Tuning an antibody against fruit fly acylphosphatase-2

The target is acylphosphatase-2 from the melanogaster group of fruit flies, and the binder is an antibody Fv.

Target sequence: MGIPDIRLLVTLDFEVYGHVQGLNLTKDTRDRCTKAGITGWVKNSKQGTIVGKMQGPKEEVDKLIAWLSSEGSPGCQIDRCDVRNVGNLSRLDYKDFAIRF

Starting design: VH: DVQLQESGPSLVKPSQTLSLTCSVTGDPNLLAPVSWIRKFPGNRLEYMGYVLPLLIERYNPSLKSRISITRDTSKNQYYLDLNSVTTEDTATYYCANFKLQYWGQGTLVTVSA VL: DIVLTQSPATLSVTPGNSVSLSCRASQSIKKNLHWYQQKSHESPRLLIKYADELESGIPSRFRGRGRGTRFRLSINSVETEDFGMYFCQQTKNGRFTFGGGTKLEIK

The predicted pose of the binder on its target:
């Protein structure tokens, strides 16, 4: 008999490179994260990237990273999505997912 | 800079499992999706599949019944297993990042009796 | 599956001349087409992303163009280091496929 599957909460930092600003990527990221129960924040950086933090169920966070790594919002041309500082959480540090400025 | 390197046996017998390792070095805090690609004799390339940083994987449908791509985060290594190989699986195997910007050096695997 | 057809299979050229390589997709992939170079005993190297964006560090003599189903890679004034295999690759819908390649060789 195996150990029951226990959903884990994860945290990570991300940065999306490419032609990614001015195309509603921050809004679409917020909307997707909100629907998936992912909390954190996203913003446009001065370097022309999209940066942020995601916290949530492991599978949902991984799906968000897959989308940011491949498609993004309409019109985006993604070069890569860097993921850093991955860790496990016992509880979420944010109550929602917000766009920062 | 992130660097990738493939390792594993160069000769595998038919019906056995081909097992390869992709070692990732460079930024220890960076976790990037890893892809596997192979190049057949005759210079045909085939995308095999990928694994995401949190272990969701996707495979080329032609390989889905035989392939497994996994990861050991404690060693920063990614693994390719291909079951039930035949001589048609003889190829140079590469690991790369998800968008194929940077590639390992490749490792030739020959499947022969 | 989206099939990429590259032509010609082999292209012979004298250094200093210019060449153009073709890649056709079996259905529209918009601009999700990328070009790779592979020299003997080396790994593939990304040259052009999203049909026409030059990858960092790639010489400006390489140029991509196209959208939809027809794409071309041009090399202006071919240099001796340019000989080798060239592959197109598509990434539409996360289903990655490669063309059969074009060998660029010295005439």
């Amino acid at each position: 008999m195996g150990i029951p599957d226990i959903r884990l909460l994860v945290t990570l930092d991300f940065e999306v490179y490419g032609h990614v600003q001015g195309l509603n990527l921050t809004k679409d990221t917020r909307d997707r994260c909100t629907k998936a129960g992912i909390t954190g924040w996203v913003k446009n950086s001065k370097q022309g990237t999209i940066v942020g933090k995601m916290q949530g169920p492991k599978e949902e966070v991984d799906k968000l990273i897959a989308w940011l790594s491949s498609e993004g919002s309409p019109g985006c041309q993604i070069d890569r999505c860097d993921v850093r500082n991955v860790g496990n959480l016992s509880r979420l540090d944010y109550k929602d997912f917000a766009i920062r400025f | 800079d992130v660097q990738l390197q493939e390792s594993g046996p160069s000769l595998v017998k038919p019906s056995q499992t081909l097992s390869l390792t992709c070692s990732v070095t460079g930024d220890p805090n960076l976790l990037a999706p890893v892809s596997w690609i192979r190049k057949f004799p005759g210079n045909r390339l085939e995308y095999m599949g990928y694994v995401l940083p949190l272990l969701i994987e996707r495979y080329n449908p032609s390989l889905k019944s035989r392939i497994s791509i996994t990861r050991d985060t404690s060693k920063n290594q990614y693994y390719l297993d291909l079951n039930s190989v035949t001589t048609e699986d003889t190829a140079t195997y590469y690991c790369a990042n998800f968008k194929l910007q940077y590639w390992g050096q490749g490792t030739l695997v020959t499947v022969s009796a | 599956d989206i099939v990429l057809t590259q032509s010609p299979a082999t292209l012979s050229v004298t250094p200093g001349n210019s060449v153009s390589l073709s890649c056709r997709a079996s259905q529209s992939i918009k601009k999700n087409l990328h070009w790779y170079q592979q020299k003997s005993h080396e790994s593939p190297r990304l040259l052009i992303k999203y049909a026409d964006e030059l990858e960092s560090g790639i010489p400006s003599r390489f140029r991509g163009r196209g959208r939809g189903t027809r794409f071309r890679l041009s090399i202006n004034s071919v240099e001796t280091e340019d000989f080798g295999m060239y592959f197109c690759q598509q990434t539409k819908n996360g289903r990655f496929t490669f063309g059969g390649g074009t060998k660029l060789e010295i005439k």

Numbering runs sequentially along each chain. The target's site spans a helix running through D62, A66 and S70, a loop holding Q77 and I78, and a stretch from D79 to V86 that mixes charged and hydrophobic side chains.

All structures and binding effects here are computed, not measured, and could be wrong. Each trial is compared with the baseline, the best design so far.

Trial 1. Consider heavy-chain K to Y at position 99 with light-chain N to I at position 93. Does this raise, lower, or preserve predicted binding? Result: Lowers it sharply. Heavy-chain K99 (CDR-H3) lies near target D79, and light-chain N93 (CDR-L3) near target E71. Both contacts are faint, but less polar replacements may suit these acidic neighbors poorly. The variant cannot be placed reliably on the target, and the baseline stays.

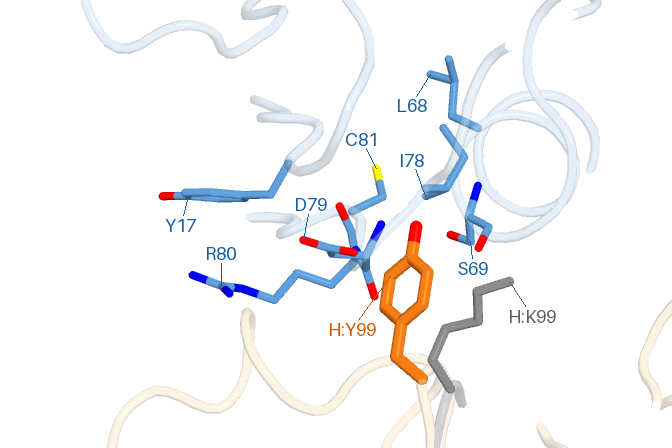
Heavy-chain K99Y laid onto the earlier pose near target S69, I78 and D79, with the old side chain gray, the new one orange and target residues blue. Only one of the repeated predictions is pictured each time, with dashes for its possible hydrogen bonds; the text counts only contacts that most of the models share.

Trial 2. Is a variant with heavy-chain N to Q at position 29, heavy-chain F to L at 98 and light-chain Y to Q at 50 predicted to bind more strongly? Result: No, far more weakly. In the baseline, heavy-chain N29 skims target V83 to N85, and heavy-chain F98 rests against target S69 and S70. Light-chain Y50 (CDR-L2) covers target Q77 and I78 and hydrogen-bonds to the I78 backbone. Losing both rings may remove important support, but no dependable pose emerges to show it.

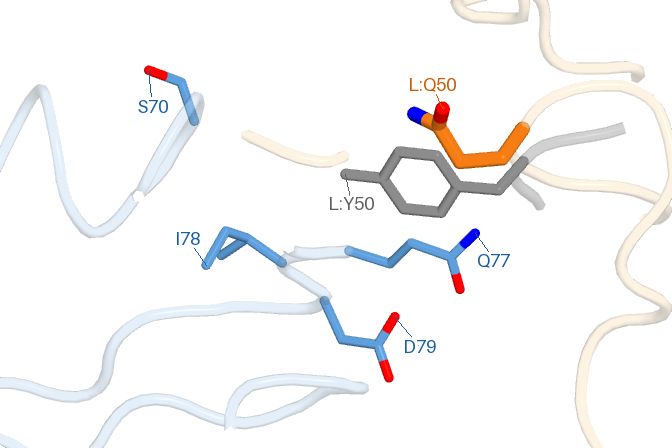
Light-chain Y50Q beside target Q77, I78 and D79.

Trial 3. Is a variant with heavy-chain R to Y at position 58 and light-chain T to S at 91 predicted to be worse at binding? Result: No, it is better. Neither position, in CDR-H2 and CDR-L3 respectively, touches the target consistently before or after, so contacts do not explain the gain. Both swaps join the baseline.

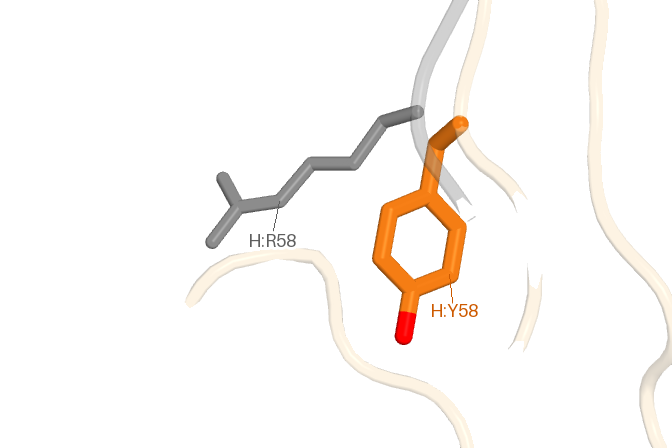
Heavy-chain R58Y, with no target residue close enough to draw.

Trial 4. Rate heavy-chain N to T at position 29: is it predicted to help, hurt, or be neutral? Result: Hurts badly. Heavy-chain N29 only brushes target V83, R84 and N85, yet replacing it leaves no reliable pose. Asparagine adopts backbone shapes that threonine and glutamine favor less, so it may help shape CDR-H1.

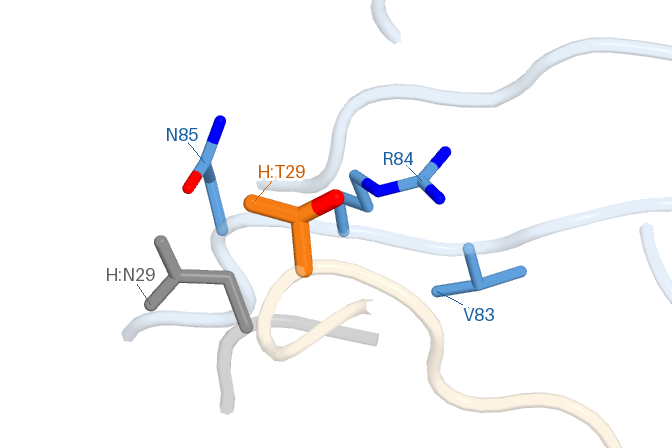
Heavy-chain N29T laid onto the earlier pose beside target V83, R84 and N85.

Trial 5. Consider heavy-chain L to R at position 31, light-chain N to K at 32 and light-chain E to T at 53. Do they raise, lower, or preserve predicted binding? Result: They raise it. Heavy-chain R31 keeps leucine's backbone hydrogen bond with target V83 and its contact with target V86. Light-chain K32 (CDR-L1) forms a salt bridge with target E71, where asparagine had no lasting contact. Light-chain T53 gives up glutamate's hydrogen bond to target H19, while heavy-chain Q101 gains one to target R80. The new charge pair is a plausible contributor, though it is not tested alone. All three swaps carry forward.

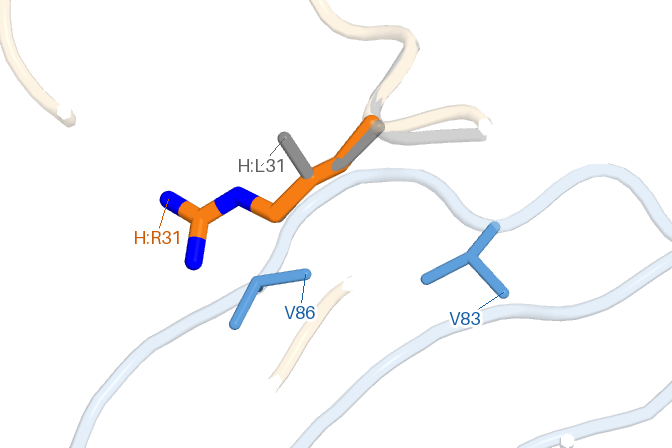
Heavy-chain L31R beside target V83 and V86.

Trial 6. Is a variant with heavy-chain R to N at position 31, L to Y at 52 and F to V at 98 a stronger predicted binder? Result: No, much weaker. The swaps disturb heavy-chain R31 against target V86, heavy-chain L52 against target D62 and A66, and heavy-chain F98 against target S69 and S70. With no trustworthy pose, this trial cannot separate their effects.

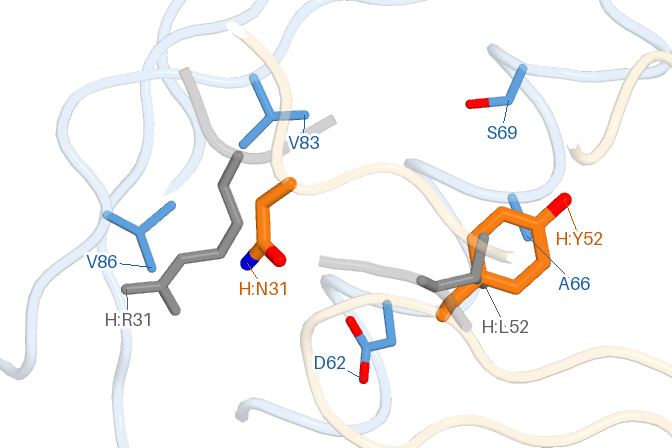
Heavy-chain L52Y and R31N near target D62, A66, S69, V83 and V86.

Trial 7. Is heavy-chain A to R at position 32 predicted to be worse at binding? Result: Yes, it is worse. Alanine has no regular target contact from this CDR-H1 position. Arginine reaches a salt bridge with target D82 but also presses against positively charged target R80, and heavy-chain Q101 loses its hydrogen bond to that residue. Repulsion and crowding probably outweigh the new bridge.

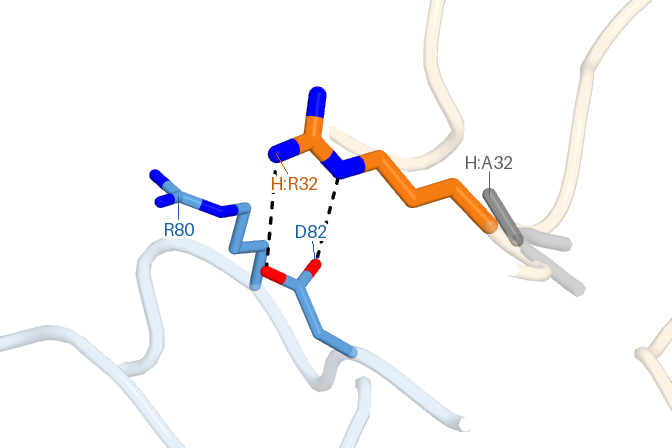
Heavy-chain A32R beside target R80 and D82.

Trial 8. Rate heavy-chain L to F at position 30, P to I at 33 and L to K at 54: do they help, hurt, or leave predicted binding unchanged? Result: They hurt greatly. In the baseline, heavy-chain L30 lies against target D82 and R84, heavy-chain P33 grazes target S69 and C81, and heavy-chain L54 nestles among target K58, V61 and D62. The variant has no credible pose. Added bulk, a freer loop, or a charge beside target V61 and K58 could each be responsible.

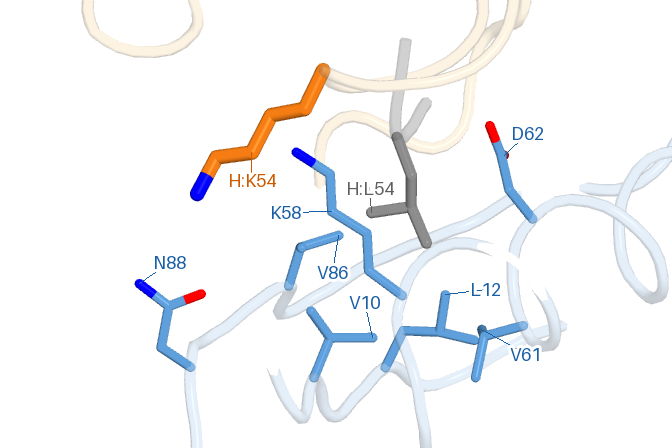
Heavy-chain L54K laid onto the earlier pose near target L12, K58, V61 and D62.

Trial 9. Consider light-chain K to R at position 49 and Y to F at 50. Do they raise, lower, or preserve predicted binding? Result: They lower it steeply. At framework position 49, arginine keeps lysine's salt bridge with target D79. Light-chain F50 still covers target Q77 and I78 but lacks the hydroxyl that bonds to the I78 backbone. That missing bond is a likely cost, although the swaps come together and heavy-chain Q101 also loses its bond to target R80.

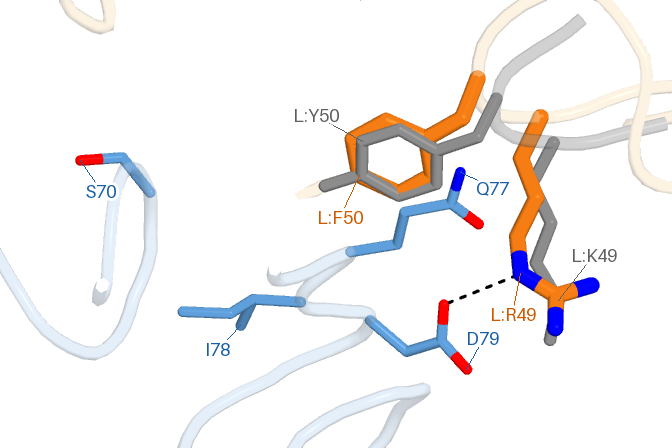
Light-chain Y50F and K49R beside target Q77, I78 and D79.

Trial 10. Is a variant with light-chain K to R at position 32 and Y to P at 50 predicted to bind more strongly? Result: No, far more weakly. Arginine could in principle keep lysine's bridge to target E71. Proline, however, offers neither tyrosine's broad ring nor its hydroxyl to target Q77 and I78, making it the likelier cause. The pose is too uncertain to check.

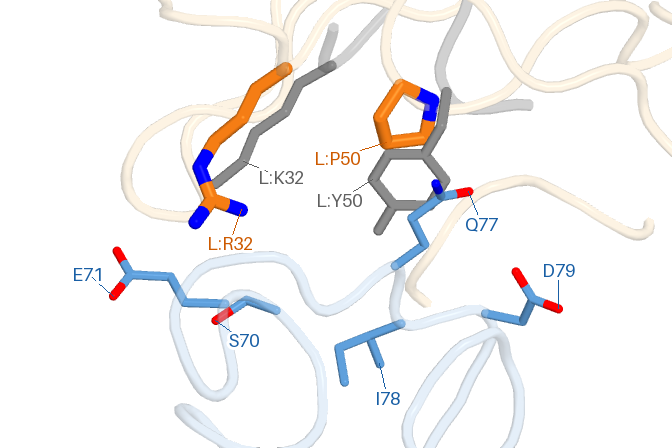
Light-chain Y50P and K32R near target E71, Q77 and I78.

Trial 11. Is heavy-chain L to Y at position 52, on its own, predicted to be worse at binding? Result: Yes, much worse. Leucine sits against target D62 and A66. Tyrosine instead meets target I65, S69 and V83, hydrogen-bonding to target S69 and the C81 backbone. The pose shifts, breaking the salt bridge from heavy-chain D27 to target R84 and pulling heavy-chain L30 off target D82 and R84. The ring seems to win local contacts by dislodging CDR-H1, and may also account for trial 6.

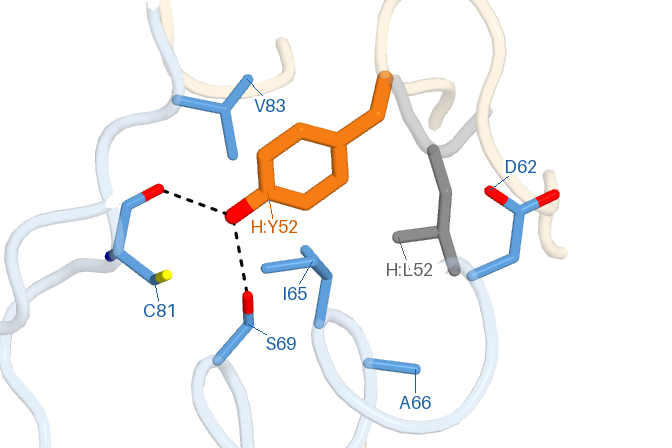
Heavy-chain L52Y among target D62, I65, A66, S69, C81 and V83.

Trial 12. Rate heavy-chain L to A at position 30 with Q to K at 101: helpful, harmful, or neutral for predicted binding? Result: Very harmful. Alanine still touches target D82 and R84, with less surface to offer. Lysine loses glutamine's hydrogen bond to target R80, whose charge may repel it, and only skims target D79. Light-chain Y50 also loses its packing against target I78. Either swap could be responsible.

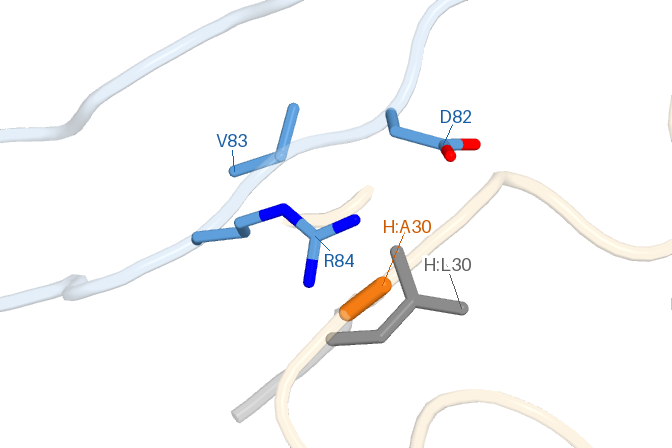
Heavy-chain L30A beside target D82, V83 and R84.

Trial 13. Consider heavy-chain D to S at position 27, L to V at 30 and Y to Q at 102. Do they raise, lower, or preserve predicted binding? Result: They lower it. Valine maintains contact with target D82 and R84, but serine cannot replace aspartate's salt bridge to R84. Glutamine loses tyrosine's faint contact with target R80. The broken bridge is the clearest suspect, though it is not isolated.

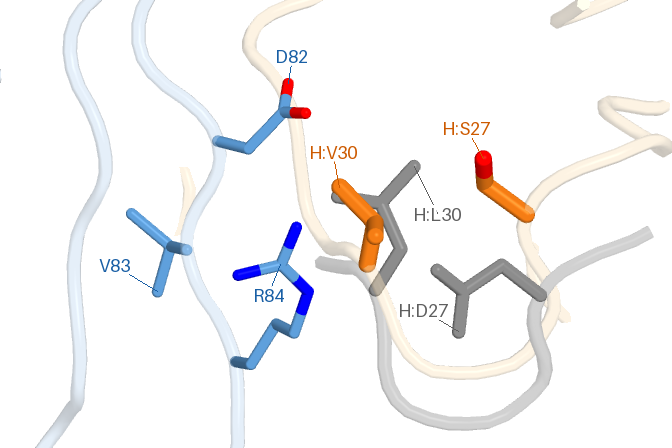
Heavy-chain L30V and D27S beside target D82, V83 and R84.

Trial 14. Is heavy-chain L to G at position 55 a stronger predicted binder? Result: Yes, stronger. Both residues only graze target D62, so the change shows up elsewhere. Heavy-chain L54 trades target K58 for the hydrophobic target L12, and light-chain N93 gains a backbone hydrogen bond to target E71. Heavy-chain L52 and P53 let go of target D62 and I65, respectively. Glycine's flexibility may let CDR-H2 settle more comfortably. This swap joins the baseline.

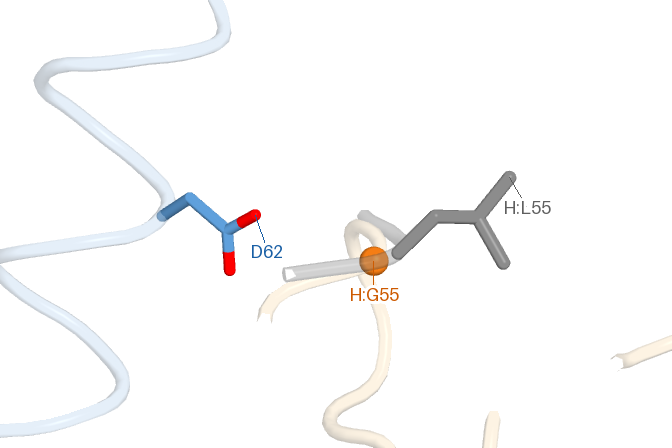
Heavy-chain L55G beside target D62.

Trial 15. Is a variant with heavy-chain L to F at position 52, light-chain Y to R at 50 and light-chain N to I at 93 predicted to bind worse? Result: Yes, far worse. Phenylalanine spreads from target A66 onto I65 and S69, while heavy-chain L54 leaves target L12. Arginine forms a salt bridge with target D79 but abandons target I78, and isoleucine loses the hydrogen bond to target E71. The new contacts apparently cannot replace the old ones.

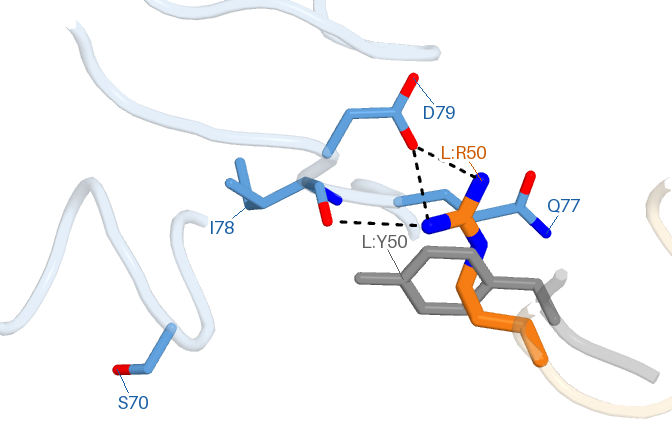
Light-chain Y50R beside target Q77, I78 and D79.

Trial 16. Rate heavy-chain L to T at position 30, light-chain K to S at 30 and light-chain G to N at 94: do they help, hurt, or leave predicted binding unchanged? Result: They hurt. Light-chain position 30 makes no stable contact either way, and light-chain N94 adds hydrogen bonds to target S70 and the A66 backbone. But heavy-chain T30 loses leucine's hold on target D82 and R84, heavy-chain D27 loses its salt bridge, and heavy-chain N29 loses a backbone bond with target N85. Loosening CDR-H1 probably outweighs the gains.

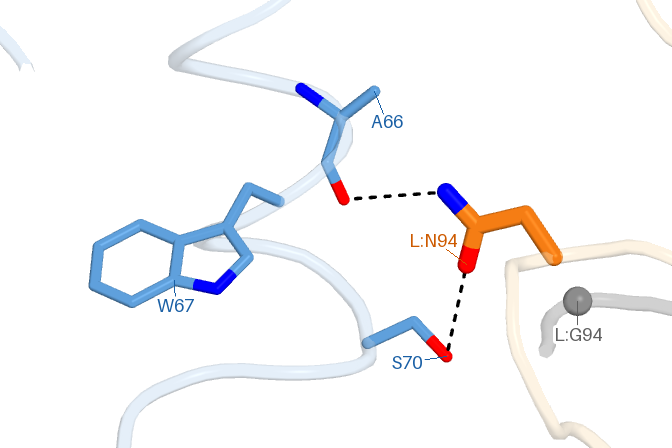
Light-chain G94N beside target A66, W67 and S70.

Trial 17. Consider heavy-chain A to R at position 32 with F to L at 98. Does this raise, lower, or preserve predicted binding? Result: Lowers it. Arginine again pairs with target D82 while crowding target R80. Leucine keeps phenylalanine's contact with target S69 but not S70. Since the arginine swap is unfavorable alone in trial 7, the leucine's share is unclear.

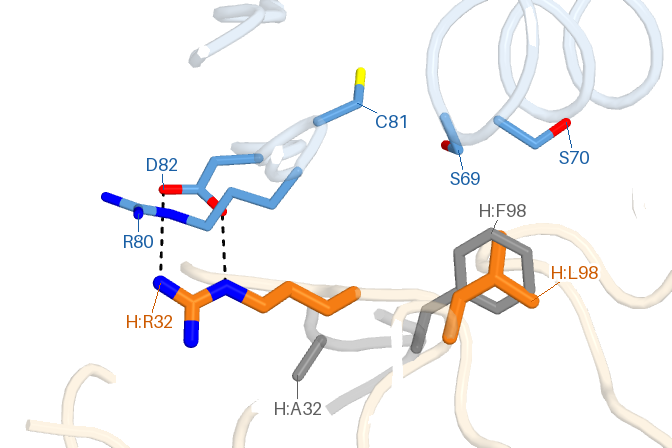
Heavy-chain F98L and A32R near target S69, S70, R80 and D82.

Trial 18. Is a variant with heavy-chain L to K at position 30, L to V at 52 and I to L at 56 a stronger predicted binder? Result: No, weaker. Lysine gains a salt bridge with target D82 but sits close to positive target R84. Heavy-chain V52 keeps target A66 and adds D62, while heavy-chain L56 keeps target D62 and adds K63. Charge repulsion may offset these extra contacts, though no swap is isolated.

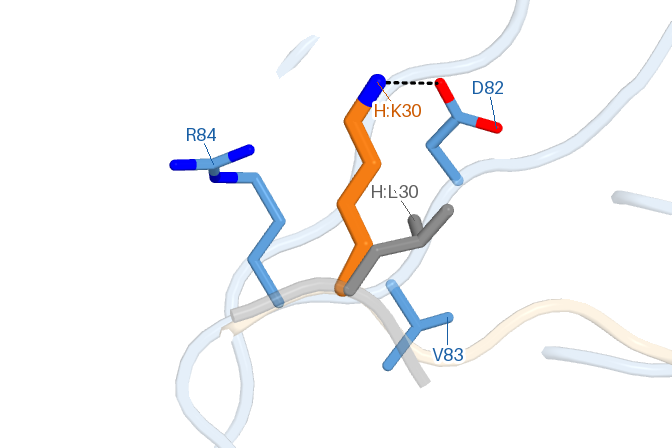
Heavy-chain L30K beside target D82, V83 and R84.

The best design overall comes from trial 14 and is predicted to bind far better than the start, with a confidently modelled interface. It carries heavy-chain L31R, L55G and R58Y, and light-chain N32K, E53T and T91S.

Final design: VH: DVQLQESGPSLVKPSQTLSLTCSVTGDPNLRAPVSWIRKFPGNRLEYMGYVLPLGIEYYNPSLKSRISITRDTSKNQYYLDLNSVTTEDTATYYCANFKLQYWGQGTLVTVSA VL: DIVLTQSPATLSVTPGNSVSLSCRASQSIKKKLHWYQQKSHESPRLLIKYADTLESGIPSRFRGRGRGTRFRLSINSVETEDFGMYFCQQSKNGRFTFGGGTKLEIK

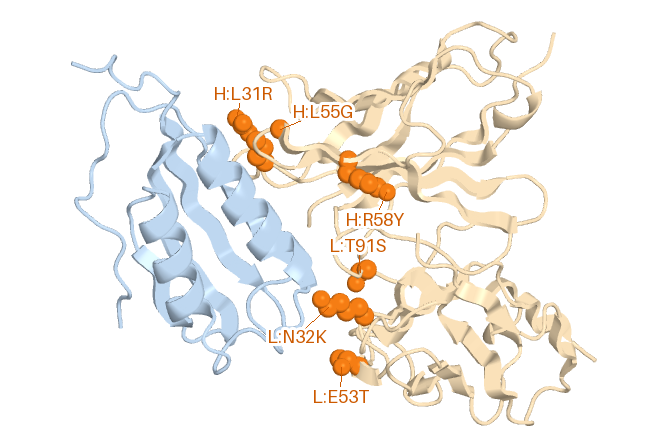
The final complex, with the target pale blue, the binder pale orange and side chains that differ from the start as orange spheres.

What does this target want? Along its D82 to V86 stretch, the predictions favor acidic heavy-chain D27 facing target R84, a leucine at heavy-chain 30, and backbone hydrogen bonds from heavy-chain N29 and R31 to target N85 and V83. At the helix, they favor leucine at heavy-chain 52 and 54, flexible glycine at 55, and the ring of heavy-chain F98 over target S69 and S70.

On the light chain, the favored design pairs K32 with target E71 and K49 with target D79, and keeps polar N93 near E71. Light-chain Y50 offers both a ring and a hydroxyl to target Q77 and I78. Many of these preferences rest on grouped swaps and remain tentative.

The predictions argue against threonine at heavy-chain 29, an aromatic ring at heavy-chain 52, and positive side chains at heavy-chain 30 or 32, where reaching target D82 also means approaching R84 or R80. They favor additions that leave the existing CDR-H1 contacts intact.